The binder covers a patch of helix and adjoining loop on a STAS/SEC14 domain-containing protein from an unclassified Haloarcula, a surface that mixes nonpolar side chains with serines and charged groups.

Target sequence: MSATESVQNWDVRIEDNTVVVELPENIKFDQQTGEKINQQFFVATGQTHVESVLTLLRVEEPLSSGLFEEVKRGANKAAVDGATRWAIYFQEKIKGMAFESNIEGLETKVFENEQRARDWVY

Starting minibinder, 87 residues: MKKFKKLFERLYEFVEEELEEEYGEVEPDEEYEELEKELKKAVDSDDIDKLIEAAIKMAEKYKKEIKNGKPNSPLGLIAVYLLKIFQ

Backbone model:
């Protein structure tokens, strides 16, 4: 069967006080995928012990401009739910900058090192 | 909704620092005036097709400048990065 067909290869999970969103290298990161991620993200940020968000932005594919609306919706929800920090680990810096440019309402930092991103939000 | 404006501002700051380190102070030429207006208008339009179209023209000028020595504006590299983000 087919891990190679990439039906869903992203993940949303809670680690301690942080919602972790892991976006793999080959994700088709468009508005539809962003909407699906947000469905799980909204549930996760709604948990009472969540204080922060970590995005593992491993994406090497182009970003869709339509996804920016979903990133903004995610940021608004996370802020309303009480999260105060959003760390973004990037594999490619300019994509990390593009992702960060649509997050408002909470303190956001981009990191080239995954452990430093984790240290900042845990 | 200003989808691209914050990204453009962040890219501009990033690119200016990068070019200054590699090439020293970069001074724009007159050809960039019209291309700059087109790119900035596209950034303000929230229209990805206009942004890509303007970025392609600017990136082509940038490629020629690099072949012939050094860039004449930060906008060329900004356009290259916009294309790498969205294309």
């Amino acid at each position: 069967m087919s891990a190679t067909e990439s039906v869903q290869n992203w993940d949303v999970r809670i680690e301690d006080n942080t919602v972790v969103v892991e976006l793999p290298e080959n994700i088709k990161f468009d508005q539809q995928t962003g909407e699906k991620i947000n469905q799980q993200f909204f549930v996760a940020t709604g948990q009472t012990h969540v204080e922060s968000v970590l995005t593992l932005l491993r994406v090497e594919e182009p970003l869709s401009s339509g996804l920016f609306e979903e990133v903004k919706r995610g940021a608004n929800k996370a802020a309303v739910d009480g999260a105060t920090r959003w760390a973004i680990y990037f594999q490619e810096k300019i994509k990390g900058m593009a992702f960060e440019s649509n997050i408002e309402g909470l303190e956001t930092k981009v990191f080239e090192n995954e452990q430093r991103a984790r240290d900042w939000v845990y | 909704m200003k989808k691209f404006k914050k990204l453009f501002e962040r890219l501009y700051e990033f690119v200016e620092e990068e070019l200054e380190e590699e090439y020293g102070e970069v001074e724009p030429d007159e050809e960039y005036e019209e291309l700059e207006k087109e790119l900035k208008k596209a950034v303000d339009s929230d229209d990805i097709d206009k942004l890509i179209e303007a970025a392609i023209k600017m990136a082509e000028k940038y490629k020629k400048e690099i072949k012939n020595g050094k860039p004449n504006s930060p906008l060329g590299l900004i356009a290259v990065y916009l294309l790498k983000i969205f294309q």

All structures and outcomes here are computed rather than measured, with each change's effect inferred from a predicted complex. Every variant alters the binder and is compared with the best design so far, initially the starting one.

What happens with M1Q, L7Q, Y81I and Q87L? Predicted affinity falls sharply, and no reliable binding pose emerges. Binder L7 in helix 1 had rested on target A98, and Y81 in helix 4 on target I94. A polar glutamine may suit the first spot poorly, though the changes cannot be separated.

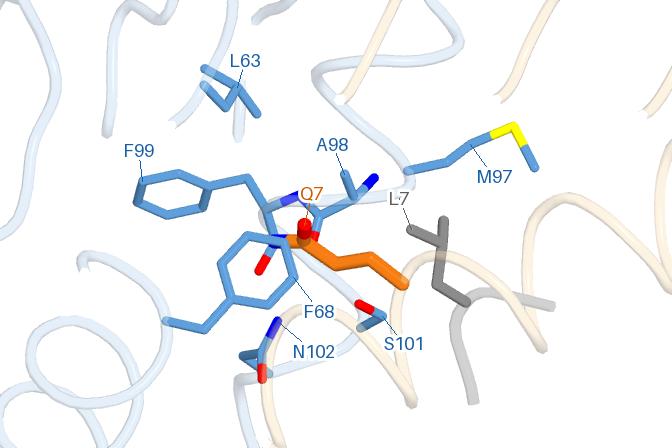
L7Q near target M97, A98 and S101, overlaid on the earlier pose, with the old side chain gray, the new one orange and target residues blue. These views use one predicted model apiece and draw its polar contacts as dashes; the text goes by what most predictions agree on, which may be fewer bonds.

How does the binder fare with K3Q and Q87F, near its two ends? The modelled interface deteriorates. Both positions only graze the target before and after, while binder F86 loses its contact with target S64. The bulky new neighbor may disturb F86.

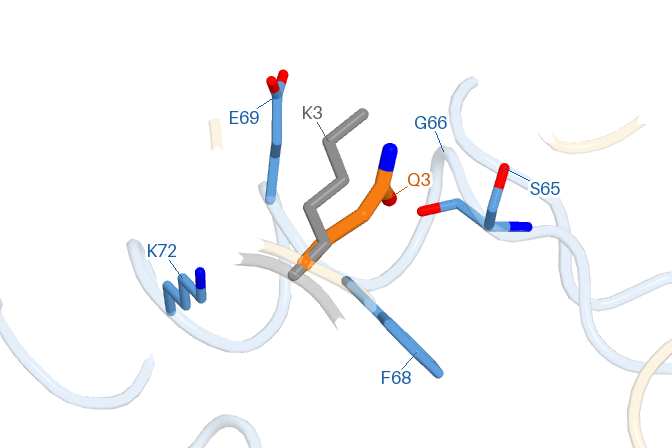
K3Q beside target S65, F68, E69 and K72.

What follows from M1L, R10E and I85F? The modelled interface deteriorates badly, leaving the pose uncertain. Binder R10 had formed a salt bridge with target E100, which a glutamate would be expected to repel. Phenylalanine may also crowd the space that I85, in helix 4, filled against target L63, I94 and A98.

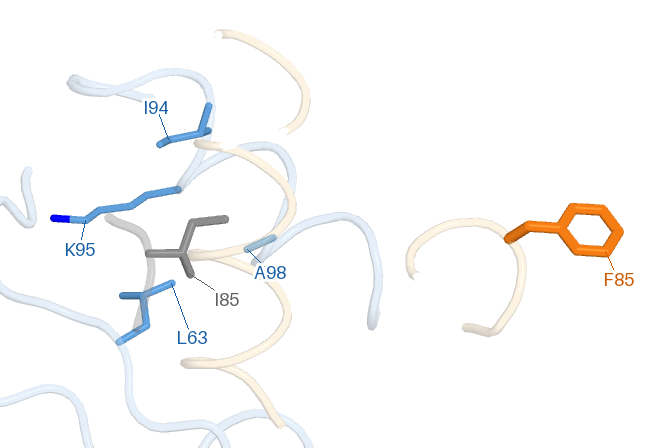
I85F among target L63, I94, K95 and A98, overlaid on the earlier pose.

And K3I, K6L and I85N? Predicted affinity drops steeply, with no dependable pose. Binder K6 had lain against target S101, and asparagine puts a polar amide in I85's nonpolar setting, plausibly part of the cost.

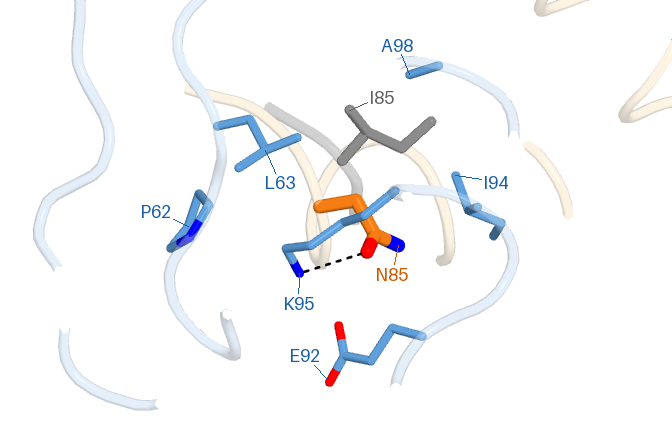
I85N near target L63, I94 and A98.

What do R10K and K84R do? Predicted affinity rises, and this variant becomes the best design so far. Binder K10 keeps the salt bridge to target E100 and adds packing against E100 and S101, while R84, like the lysine before it, lies on target I94. The new contacts suggest that the flexible lysine fits better at 10, but neither change is tested alone.

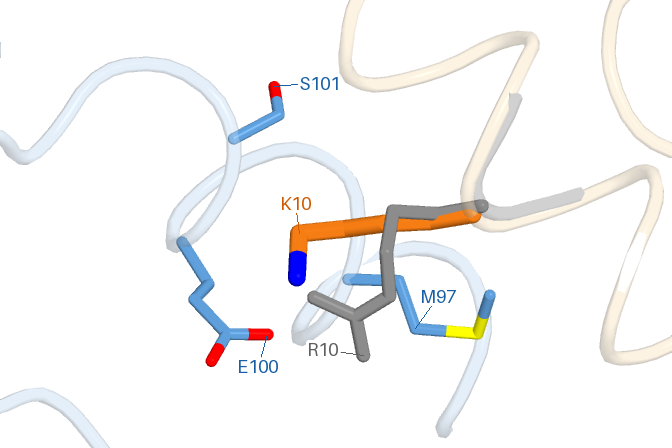
R10K beside target M97, E100 and S101.

What comes of I85M with Q87W? The modelled interface deteriorates greatly. Binder M85 retains the backbone hydrogen bond to target L63 but stops packing against that residue, and W87 merely brushes target P62. Binder F86 also trades target S65 for L63, so unbranched methionine or bulky tryptophan may unsettle this end of helix 4.

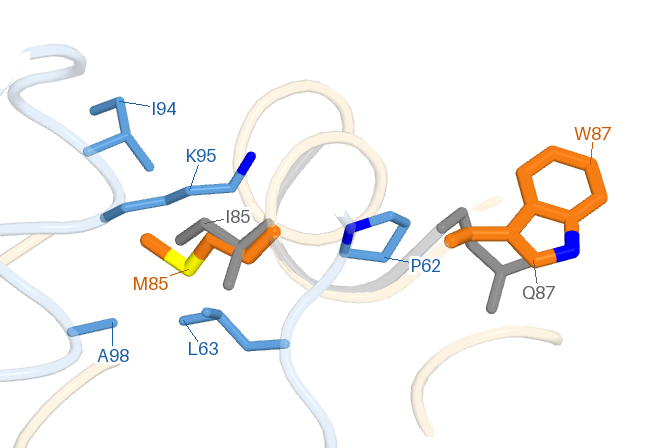
I85M and Q87W near target P62, L63, I94 and A98.

How do F14Y, I48F and M58A turn out? The modelled interface improves, and all three are carried forward. In helix 1, binder Y14 covers target K93 and M97 as phenylalanine did. In helix 3, F48 inherits the contact with target S65, and position 58 stays clear of the target. Binder K3 now packs against target F68, but such similar contacts leave the gain largely unexplained.

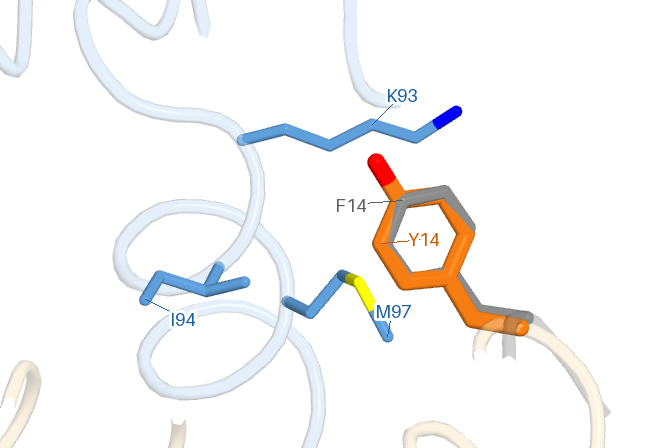
F14Y against target K93, I94 and M97.

What is the effect of K2Q, K3L, V15A and N72K? Predicted affinity goes up, making this the best design so far. Binder L3 keeps the lysine's contact with target F68 and its backbone hydrogen bond to N102, and adds packing on E69. Leucine plausibly suits the aromatic neighbor. The other changed positions make little or no contact, though binder Y14 now also reaches target I94.

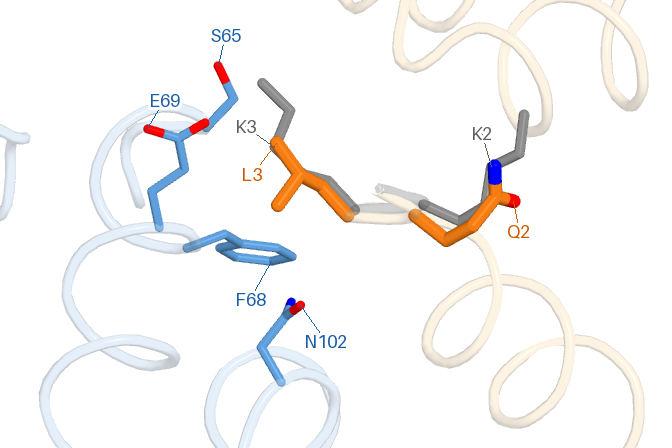
K3L and K2Q near target S65, F68, E69 and N102.

Where do M1F, F4V, K10R and Q87I lead? Predicted affinity falls. Binder position 1 leaves target E69, and the smaller V4 touches target F68 but no longer S65. R10 keeps the salt bridge to target E100 without lysine's packing on E100 and S101. New contacts from binder L7 and L11 apparently do not compensate.

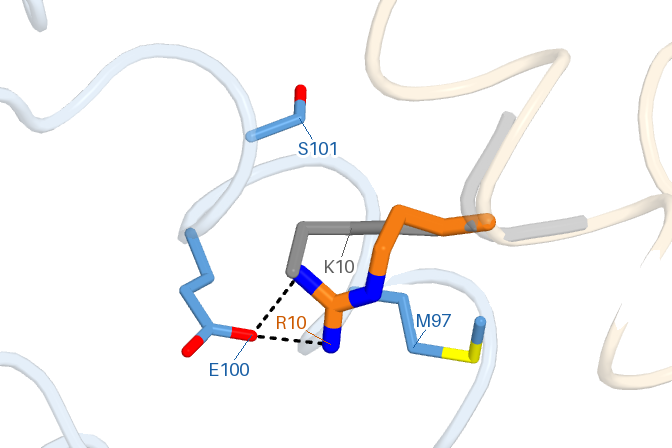
K10R beside target M97, E100 and S101.

What about Q2S, F4Y, F48S and F86Y? The modelled interface deteriorates severely. All three binder phenylalanines had packed against target S65. Now Y4 scarcely reaches it, Y86 touches target S64 and F68 instead, and S48 offers it a hydrogen bond. Binder L3 also loses its hydrogen bond to target N102. Despite being polar, S65 seems to favor nonpolar cover.

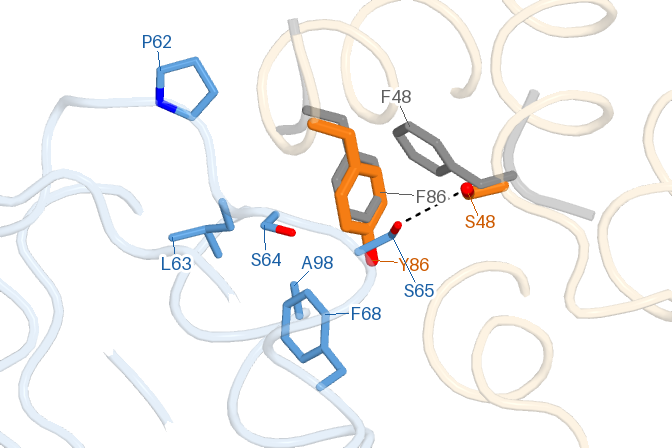
F86Y and F48S near target S64, S65 and F68.

How does the pair F4L and F86D fare? Predicted affinity plunges, and the binder finds no convincing pose. Both rings had lain against target S65 and F68. Leucine offers less surface, and burying aspartate's charge there is probably costly.

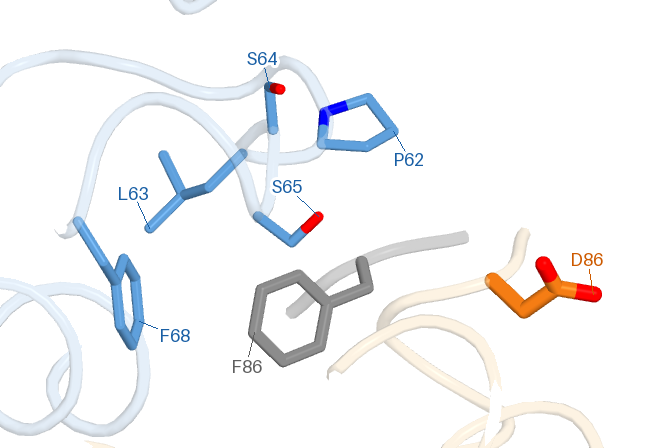
F86D near target S64, S65 and F68, overlaid on the earlier pose.

What results from F4M and I85V? The modelled interface deteriorates. Binder V85 preserves isoleucine's contacts and adds target K95, but M4 loses target S65 and only skims F68. Binder F86 also comes away from target S64 and S65. The contacts point more toward the missing ring at 4, without clearing valine.

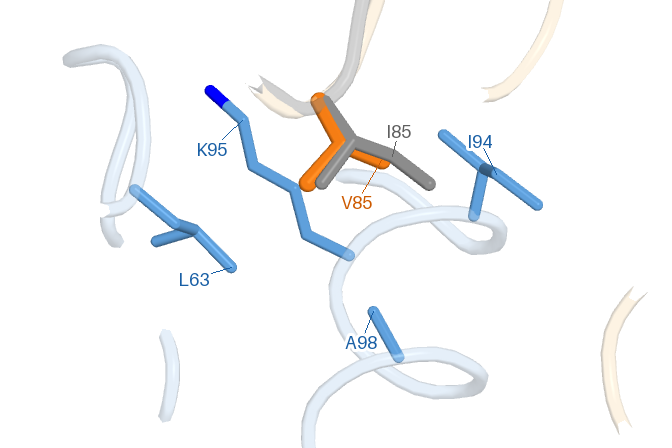
I85V among target L63, I94, K95 and A98.

What happens with M1S, S45N and Y81M? Predicted affinity holds about level, and the changes are not kept. Binder M81 packs on target I94 as tyrosine did, S1 gives up target E69, and position 45 remains off the interface. Binder R84 gains a salt bridge to target E92. Neither M1 nor a ring at 81 appears essential.

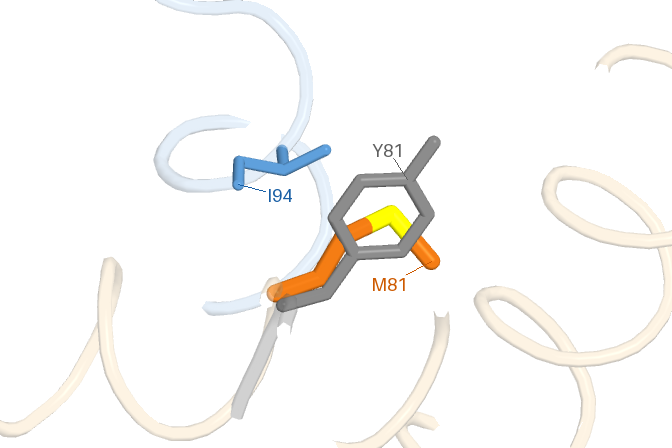
Y81M beside target I94.

How do L3T, F86Y and Q87P play out? The modelled interface deteriorates so much that no trustworthy pose remains. Threonine offers less nonpolar surface where binder L3 met target F68 and E69, and tyrosine adds a hydroxyl where F86 met target S64, S65 and F68. Proline could also distort the adjoining backbone.

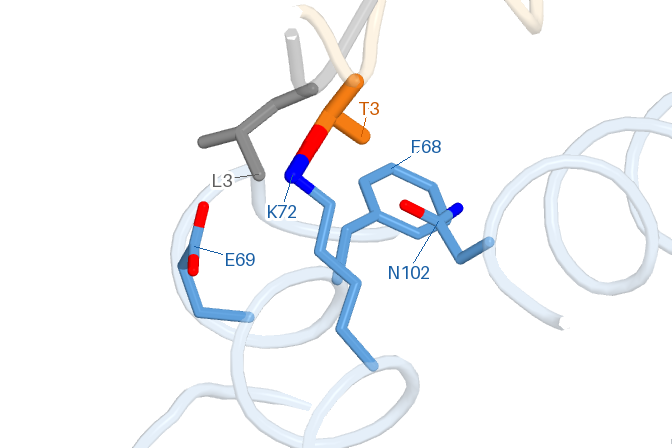
L3T near target F68, E69 and N102.

What do K10R, Y14A and Y81F bring? Predicted affinity declines. Binder A14 hardly reaches target M97, whereas tyrosine spanned K93, I94 and M97. R10 again retains the salt bridge to target E100 without the extra packing, and F81 still meets target I94. Lost coverage along helix 1 is the likely cause.

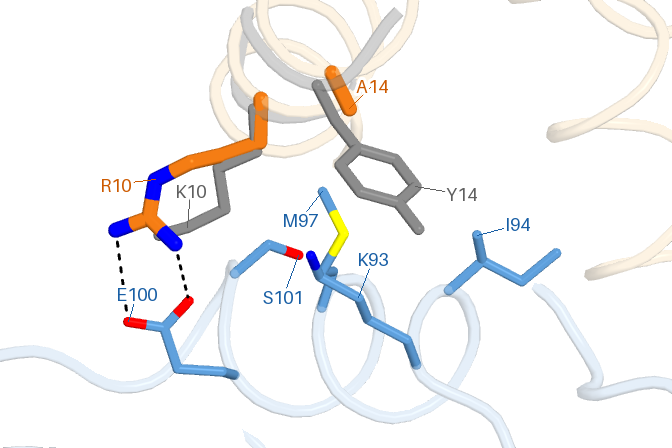
K10R and Y14A facing target K93, I94, M97, E100 and S101.

What comes of E38Q and E60K, in helices 2 and 3? The modelled interface is essentially unchanged, and the best design so far stands. Neither binder position makes lasting contact with the target before or after, which probably explains why their charges matter little.

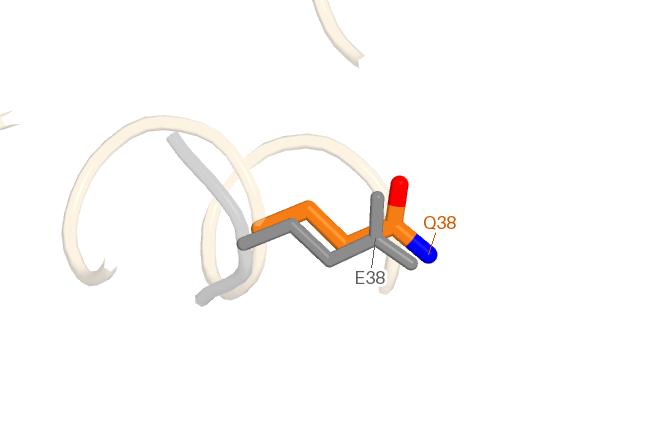
E38Q, with no target residue close enough to be drawn.

And Y81F, R84M and F86H, all in helix 4? Predicted affinity falls a long way. Binder F81 stays on target I94, but M84 leaves it. The smaller, more polar H86 abandons target S64, S65 and F68 and only grazes P62 and L63, while binder F4 loses S65 too. The poorer cover on this patch may explain the fall.

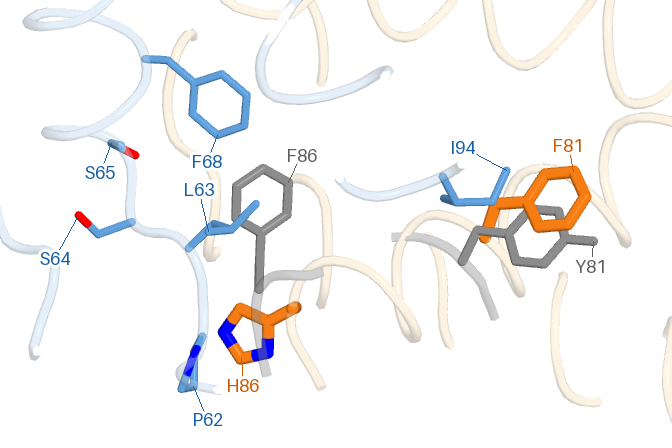
F86H and Y81F near target L63, S64, S65, F68 and I94.

How does the binder respond to F4I, Y14L and I85Y? The modelled interface deteriorates markedly, and the pose shifts. Binder I4 loses steady contact, and L14 retains only target I94. Y85 keeps the backbone hydrogen bond to target L63, but its ring packs on E92, I94 and K95 rather than L63 and A98, suggesting it is too large for isoleucine's place.

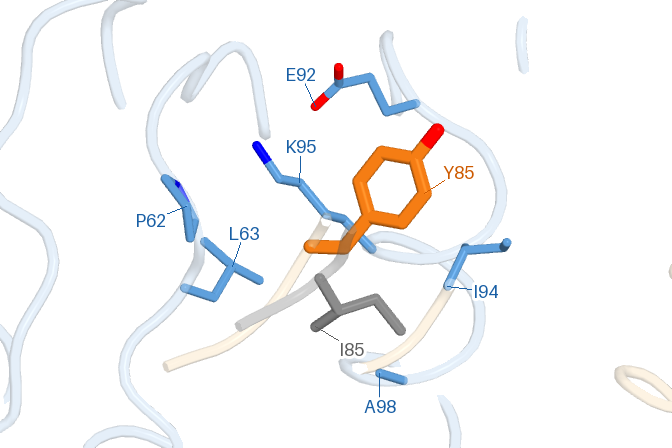
I85Y near target L63, E92, I94, K95 and A98.

The best design overall carries K2Q, K3L, R10K, F14Y, V15A, I48F, M58A, N72K and K84R. Its interface is confidently modelled, and its predicted affinity is far above the starting design's.

Final sequence: MQLFKKLFEKLYEYAEEELEEEYGEVEPDEEYEELEKELKKAVDSDDFDKLIEAAIKAAEKYKKEIKNGKPKSPLGLIAVYLLRIFQ

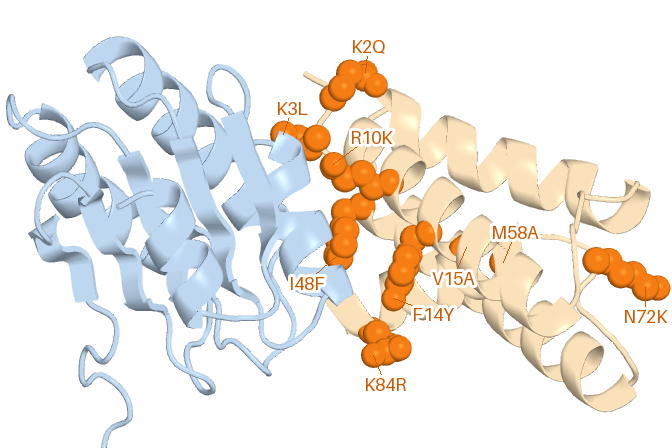
The final complex, with the target pale blue, the binder pale orange and side chains that differ from the start as orange spheres.

Since the changes came in groups, single-position preferences remain inferences. The predictions favor nonpolar cover around target S65 and F68, supplied by binder F4 and F86, with F48 on S65 and L3 on F68. They favor isoleucine at binder 85, fitted against target L63, I94 and A98 and hydrogen-bonded to L63 through its backbone. Along helix 1, they favor leucine at 7 on target F68 and A98, lysines at 6 and 10 paired with target E104 and E100, and an aromatic ring at 14 across target K93, I94 and M97. Binder 81 and 84 add cover on target I94, with methionine apparently tolerated at 81.

The predictions weigh against replacing F4 or F86, even with tyrosine, against bulky or polar residues at 85, against shrinking the side chain at 14, and against a negative charge facing target E100.